Student: A leucine near the end of the target, a TetR family transcriptional regulator from Deinococcus, meets every helix of this 66-residue minibinder. How do mutations around it fare?

Target: MTPDPKRQFVIQQAYEVFARYGYSRTTMGDLAQAAGMSRPALYLVFPNKEDLFRAVIGWMSEQGLQQLAAELDALPDLESQLNHACLQWILRGRQLASTYPDAADLFDTKFGGVTQLYDDFRAFLSRLLMKHGRHAAAADDLALLLVTSLKAFKSDIKDDTGLRHIIALQVSLIAKAG

Starting binder: SDETAKKYALMQAKKLKKKAKKKKDKNPQAAKAYKAVKKYLDSGGKASISLDDLNAISFVIIFLHV

Predicted complex (target, then binder):
Amino acid sequence: MTPDPKRQFVIQQAYEVFARYGYSRTTMGDLAQAAGMSRPALYLVFPNKEDLFRAVIGWMSEQGLQQLAAELDALPDLESQLNHACLQWILRGRQLASTYPDAADLFDTKFGGVTQLYDDFRAFLSRLLMKHGRHAAAADDLALLLVTSLKAFKSDIKDDTGLRHIIALQVSLIAKAG
Amino acid sequence: SDETAKKYALMQAKKLKKKAKKKKDKNPQAAKAYKAVKKYLDSGGKASISLDDLNAISFVIIFLHV
């Protein structure tokens, strides 16, 4: 069952406005106008601009995971699927953050902005591991280990080559476990 | 390709073995990681890996690499 259609419509309209004007220049008034709502009605759905922006980022992330799932269908085995998923998720996540430089705090884990995105990806990886024969508890544990590793890699490794190499090692180990 | 990713994994494992070796005498987790990475490398990255060995190597990857 889908969430509130009004909420989804607001998120999609807000996406267009934020994409056009950026985070800082966009007001709740602009967002209400784009959604065809009064400002008071909008505030009942989203209490402030930051919450609405986080919902937009979450919606974009969900779309990105759907696209990623489709890409994995073309790959032949777990190891190739994990390599592609982990590398692309980090690179595409960096690209998303760079689209909104005036909202950089909202992508910082210190402010909790990306915690849900990591949780969503962990669940995605767990489902992938179960698809390849892991029991649910093992799939959850391996997905958590992998996401924990990716947090460290994203923080410490800025060049794409180095990132690809360390991901390849961690993925090889995960694929050979169990 | 699968061969390219495997080559990268082996290169990185050699680097991690060196890091674990430096700390193995003073850090029990590094000692476990060293033994597990050596076994991984000796098999050419092809043998299955126990969960204990996975955890030991991942400790080095996450905490000693950082």

Tutor: That leucine is L169. All the structures and outcomes here come from computation, not measurement. Each step is compared with the current lead, initially the starting binder.

Student: The first mutation is I49Q. This loop isoleucine rests against the target's L173, K176 and A177, and its backbone hydrogen-bonds to that of K176.

Tutor: It is expected to hurt badly, leaving no reliable binding arrangement. A polar amide is probably a poor cover for this nonpolar patch.

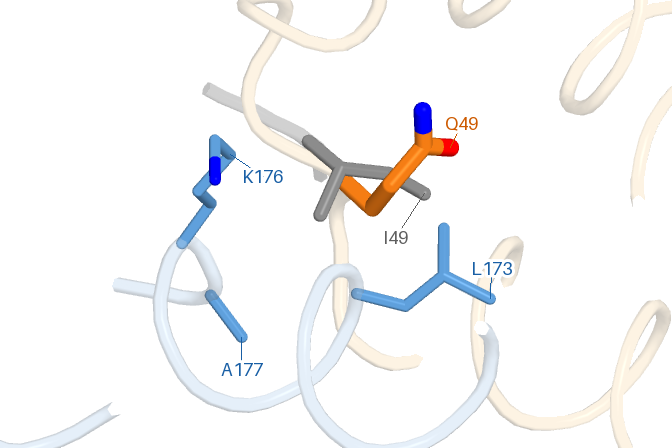
I49Q near the target's L173, K176 and A177, with the old side chain gray, the new one orange and target residues blue. The close-ups each come from a single predicted structure, whose polar contacts are dashed; the description keeps to bonds found in a majority of the models.

Student: What about its neighbor, with S48M? The serine only grazes the target's K176.

Tutor: No real change is expected, so S48 stays. Methionine lies against K176, but this peripheral contact apparently adds little.

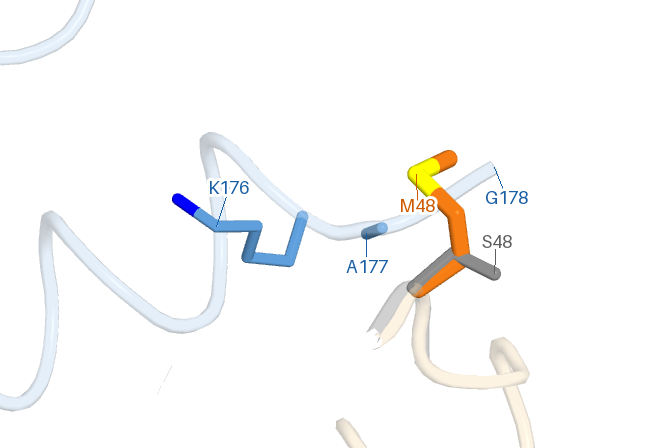
S48M beside the target's K176, A177 and G178.

Student: Next come D2E, Y8F, A9V and I62K. In helix 1, D2 sits near the target's like-charged D77 and E79, Y8 touches H165, and A9 touches A168 and L169. In helix 3, I62 meets S149.

Tutor: Together they are expected to hurt severely, and the binder cannot be placed with confidence. Valine may crowd the alanine's space, or lysine may bury a charge, but neither is tested alone.

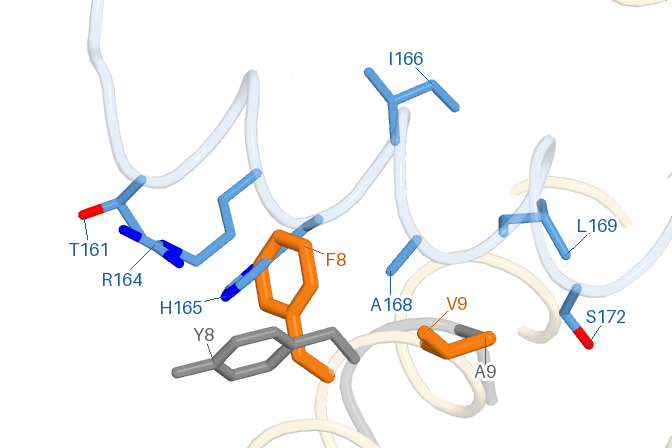
A9V and Y8F, overlaid on the earlier pose, near the target's H165, A168 and L169.

Student: And K46D, where a loop lysine brushes the target's K176?

Tutor: That is expected to help, and it becomes the current lead. Aspartate also makes only glancing contact, while the binder's I61 now reaches Q170. Replacing a positive charge with a negative one near a lysine plausibly eases repulsion.

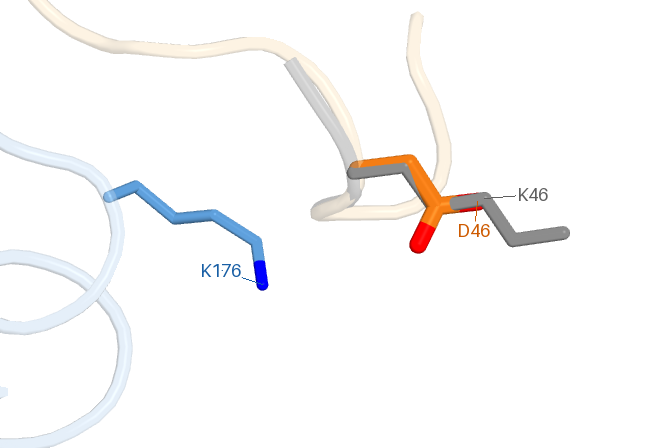
K46D with the target's K176.

Student: Now take A5Q, Q12S, L51Y and I61M. In helix 1, A5 skims the target's N83 and A168, and Q12 contacts H165, I166 and L169. In helix 3, L51 grazes A177, and I61 meets F153, I166, L169 and Q170.

Tutor: The set is expected to help, and all four carry forward. Q5 rests on N83, S12 hydrogen-bonds to the backbone of H165 and I166 while touching L169, and Y51 covers L142, A177 and G178. M61 keeps the isoleucine's partners. Broader coverage may explain the gain, though no single mutation can take credit.

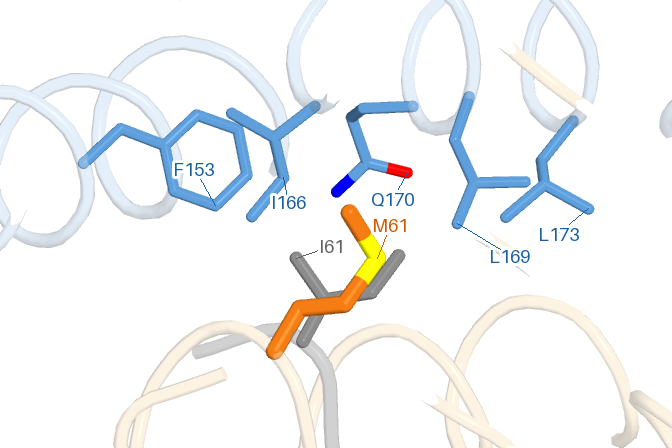
I61M among the target's F153, I166, L169, Q170 and L173.

Student: How about Q5N, Y8D, A9D and Y40M? Q5 touches the target's N83, Y8 lies on R164 and H165, and A9 on A168 and L169. Y40, in helix 2, covers L169 and L173 and hydrogen-bonds to S172.

Tutor: Expect these to hurt greatly, with no dependable complex emerging. A charge against L169 or the loss of Y40's ring and hydroxyl could be responsible.

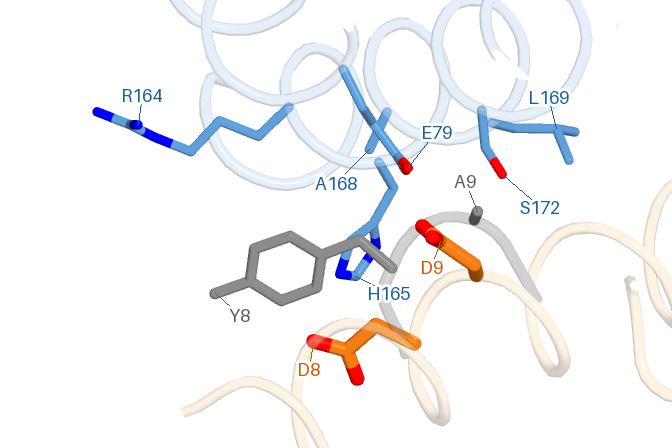
A9D and Y8D near the target's R164, H165, A168 and L169.

Student: Then S12I, L16T, D46W and I49F. S12 has its bonds to the target's backbone, L16 in helix 1 skims L169, and D46 skims K176. I49 rests on L173 and A177, with backbone bonds to K176 and G178.

Tutor: This combination is expected to hurt sharply, and its placement is uncertain. Bulkier side chains at 12 and 49 may not fit, though the causes cannot be separated.

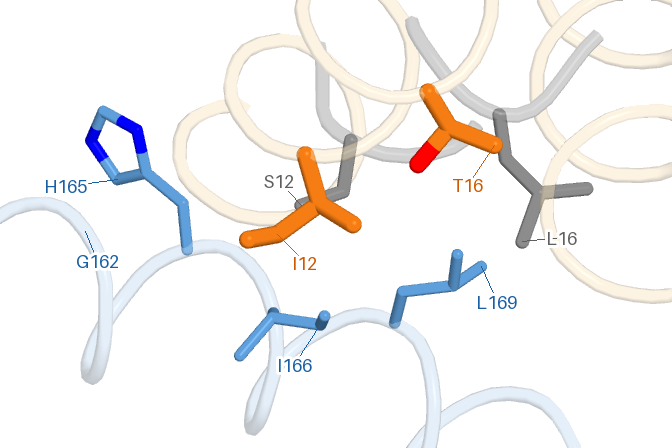
S12I and L16T, overlaid on the earlier pose, near the target's H165, I166 and L169.

Student: What of Q5T, A13K, S48Q and I57W? Q5 meets the target's N83, A13 in helix 1 meets L169, S48 grazes K176, and I57 in helix 3 meets L173.

Tutor: No trustworthy arrangement survives, so they are expected to hurt a great deal. Lysine and tryptophan may be too large for positions facing those leucines.

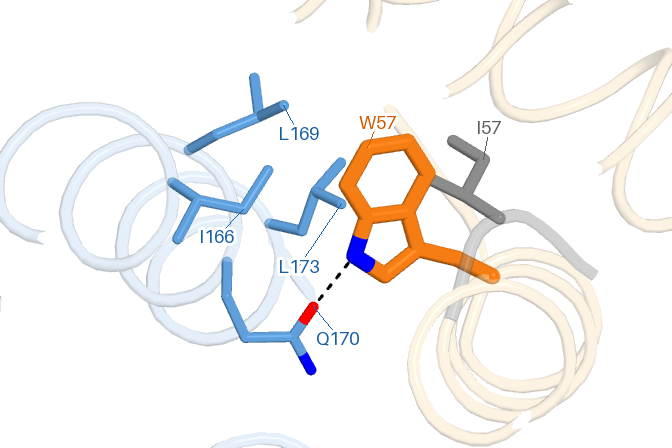
I57W near the target's I166, L169, Q170 and L173.

Student: Suppose Y8D comes alone, replacing the ring on the target's R164 and H165.

Tutor: The expected effect is negligible, and Y8 stays. Aspartate forms a salt bridge with R164 and still touches H165, while S12 loses its hydrogen bonds. Charge pairing may substitute for the ring, and Y8D by itself does not account for the earlier group's result.

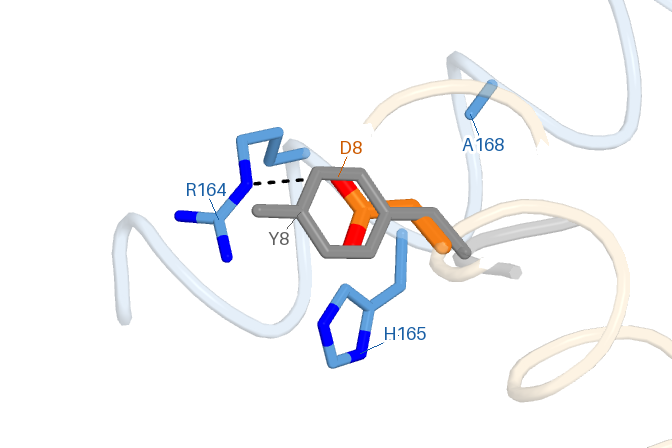
Y8D with the target's R164, H165 and A168.

Student: And M11I, in helix 1, where methionine leans on the target's H165?

Tutor: It is expected to make little difference and is not kept. Isoleucine touches H165 too, so either nonpolar side chain seems adequate.

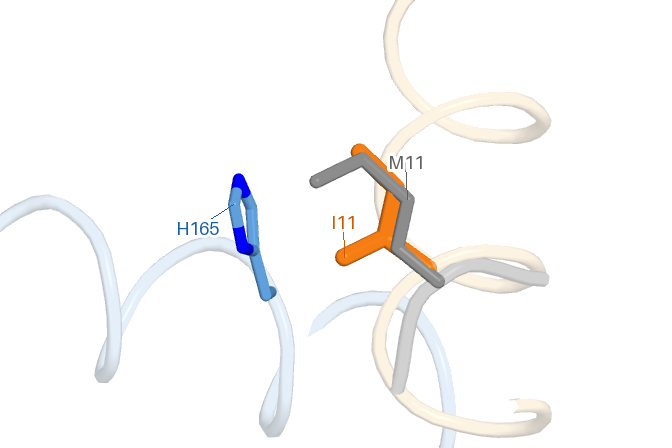
M11I beside the target's H165.

Student: Consider A9G, Y51W, N55T and I57T. A9 sits on the target's A168 and L169, and Y51 on L142, A177 and G178. N55 in helix 3 brushes L145, and I57 touches L173.

Tutor: These are expected to hurt heavily. G9 scarcely reaches its partners, W51 trades G178 for A138, T55 has no steady contact, and T57 still meets L173. The binder's I49 also loses A177 and its bond to G178. Looser packing is a plausible shared cause.

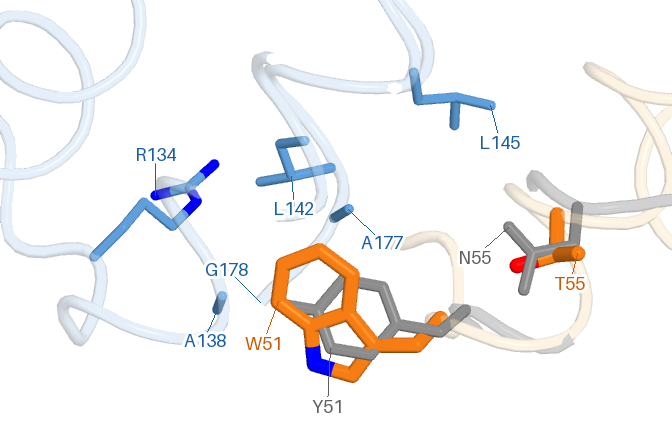
Y51W and N55T near the target's A138, L142, L145, A177 and G178.

Student: What happens with V37I, at a helix 2 position without steady target contact?

Tutor: The prediction is essentially unchanged, and V37 remains. Isoleucine also stays clear of the target, which probably explains why.

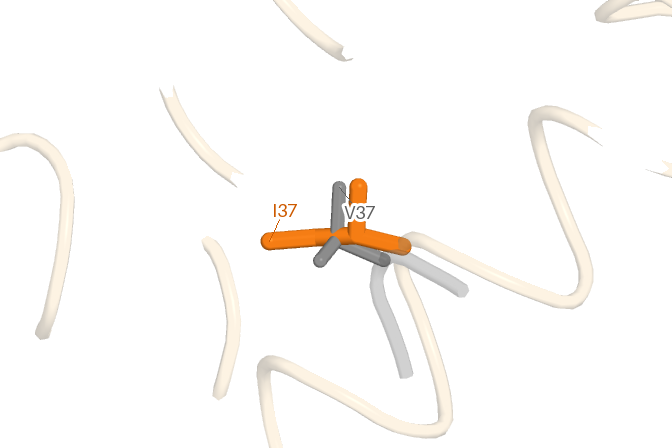
V37I, with no target residue close enough to draw.

Student: Next are L16I, Y40R, I49Q and L54Q. L16 grazes the target's L169, Y40 spans L169, S172 and L173, and I49 holds L173 and A177. L54, in helix 3, nestles against L145, L173 and I174.

Tutor: They are expected to hurt drastically, with no credible fit. I49Q was already damaging alone, and more polar groups around L173 may compound it.

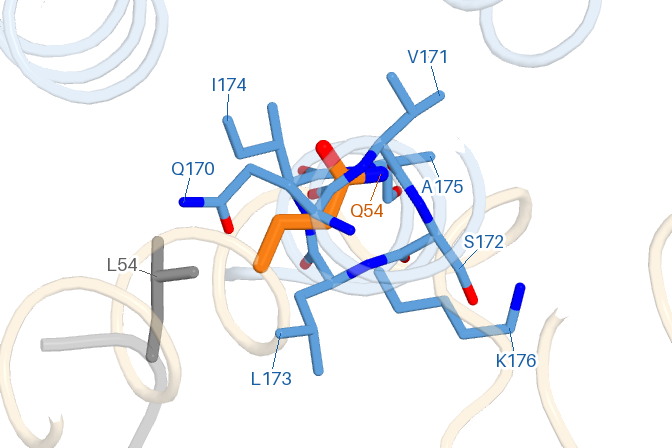
L54Q, overlaid on the earlier pose, near the target's Q170, L173 and I174.

Student: How does K17Y fare? That helix 1 lysine has no lasting target contact.

Tutor: It is expected to be neutral, so K17 stays. Tyrosine finds no partner on the target either.

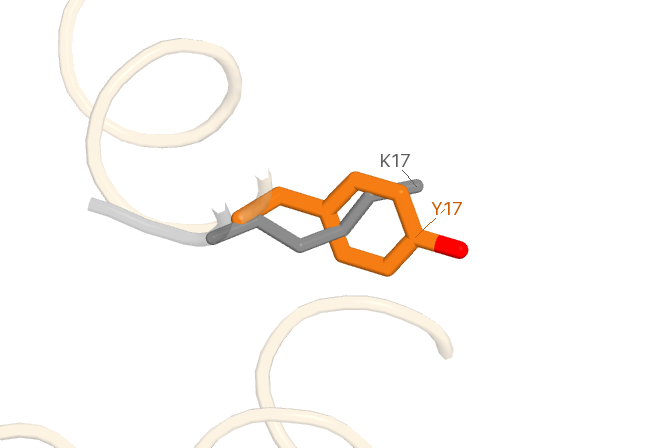
K17Y, with no target residue close enough to draw.

Student: And L16R, next door, where leucine just brushes the target's L169?

Tutor: That is expected to hurt badly, and the predicted complex becomes unreliable. So light a contact hardly explains it. Arginine may bring charge too near the nonpolar interface or disturb the binder's own core.

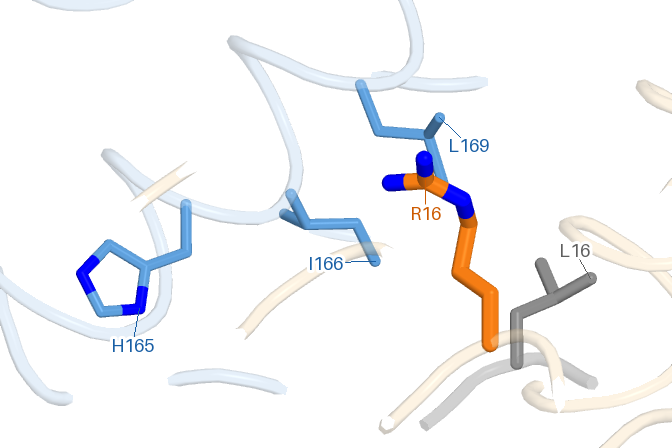
L16R, overlaid on the earlier pose, near the target's H165, I166 and L169.

Student: What about Q5L, M11I, S48P and S58T? Q5 touches the target's N83, M11 touches H165, and S48 grazes K176. S58, in helix 3, meets L145 and hydrogen-bonds to Q170.

Tutor: Together they are expected to neither help nor hurt, and none is kept. L5 adds contact with S80, while I11, P48 and T58 retain their partners. Threonine's hydroxyl preserves the Q170 bond, which may be why it is tolerated.

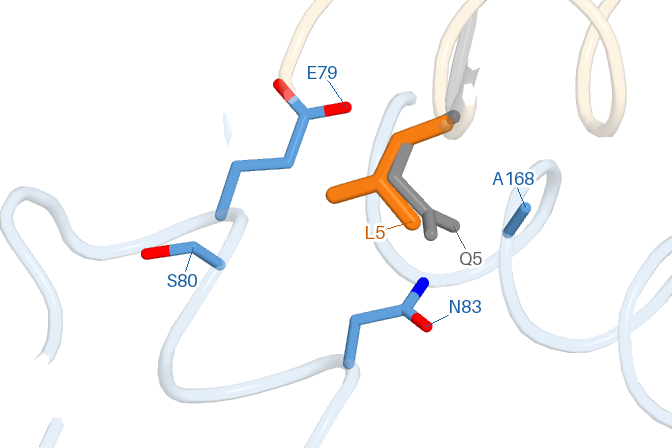
Q5L near the target's E79, S80, N83 and A168.

Student: Which design comes out best?

Tutor: The current lead, carrying A5Q, Q12S, K46D, L51Y and I61M. It is predicted to be far better than the start, with a confidently modelled interface.

Final binder: SDETQKKYALMSAKKLKKKAKKKKDKNPQAAKAYKAVKKYLDSGGDASISYDDLNAISFVMIFLHV

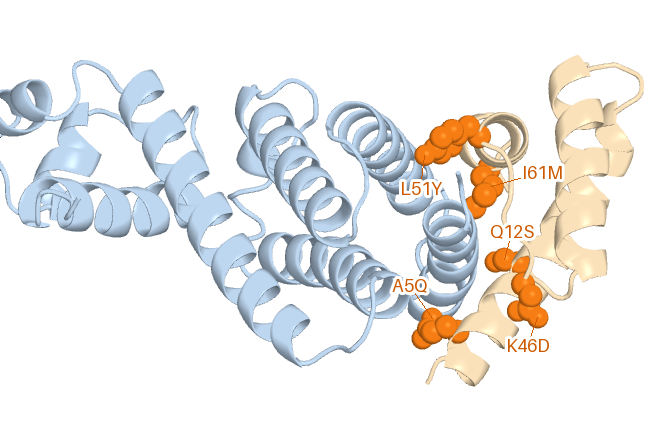
The final complex, with the target pale blue, the binder pale orange and side chains that differ from the start as orange spheres.

Student: So what does this target want from a binder?

Tutor: The predictions favor nonpolar cover over the target's L169, L173 and their neighbors. The lead supplies it with small A9 and A13, aromatic Y40 and Y51, and aliphatic I49, L54, I57 and M61, though most of these are varied only in groups. Hydroxyls at binder positions 40 and 58 reach the target's S172 and Q170. S12's hydrogen bonds seem less essential, since several variants lose them at no apparent cost.

Single mutations give the clearest guidance: the predictions favor aspartate over lysine at binder position 46, near the target's K176, and disfavor glutamine at 49 and arginine at 16. Positions 8, 11, 17, 37 and 48 each tolerate a substitution. The grouped mutations suggest, less firmly, avoiding charge or extra bulk against the target's central leucines.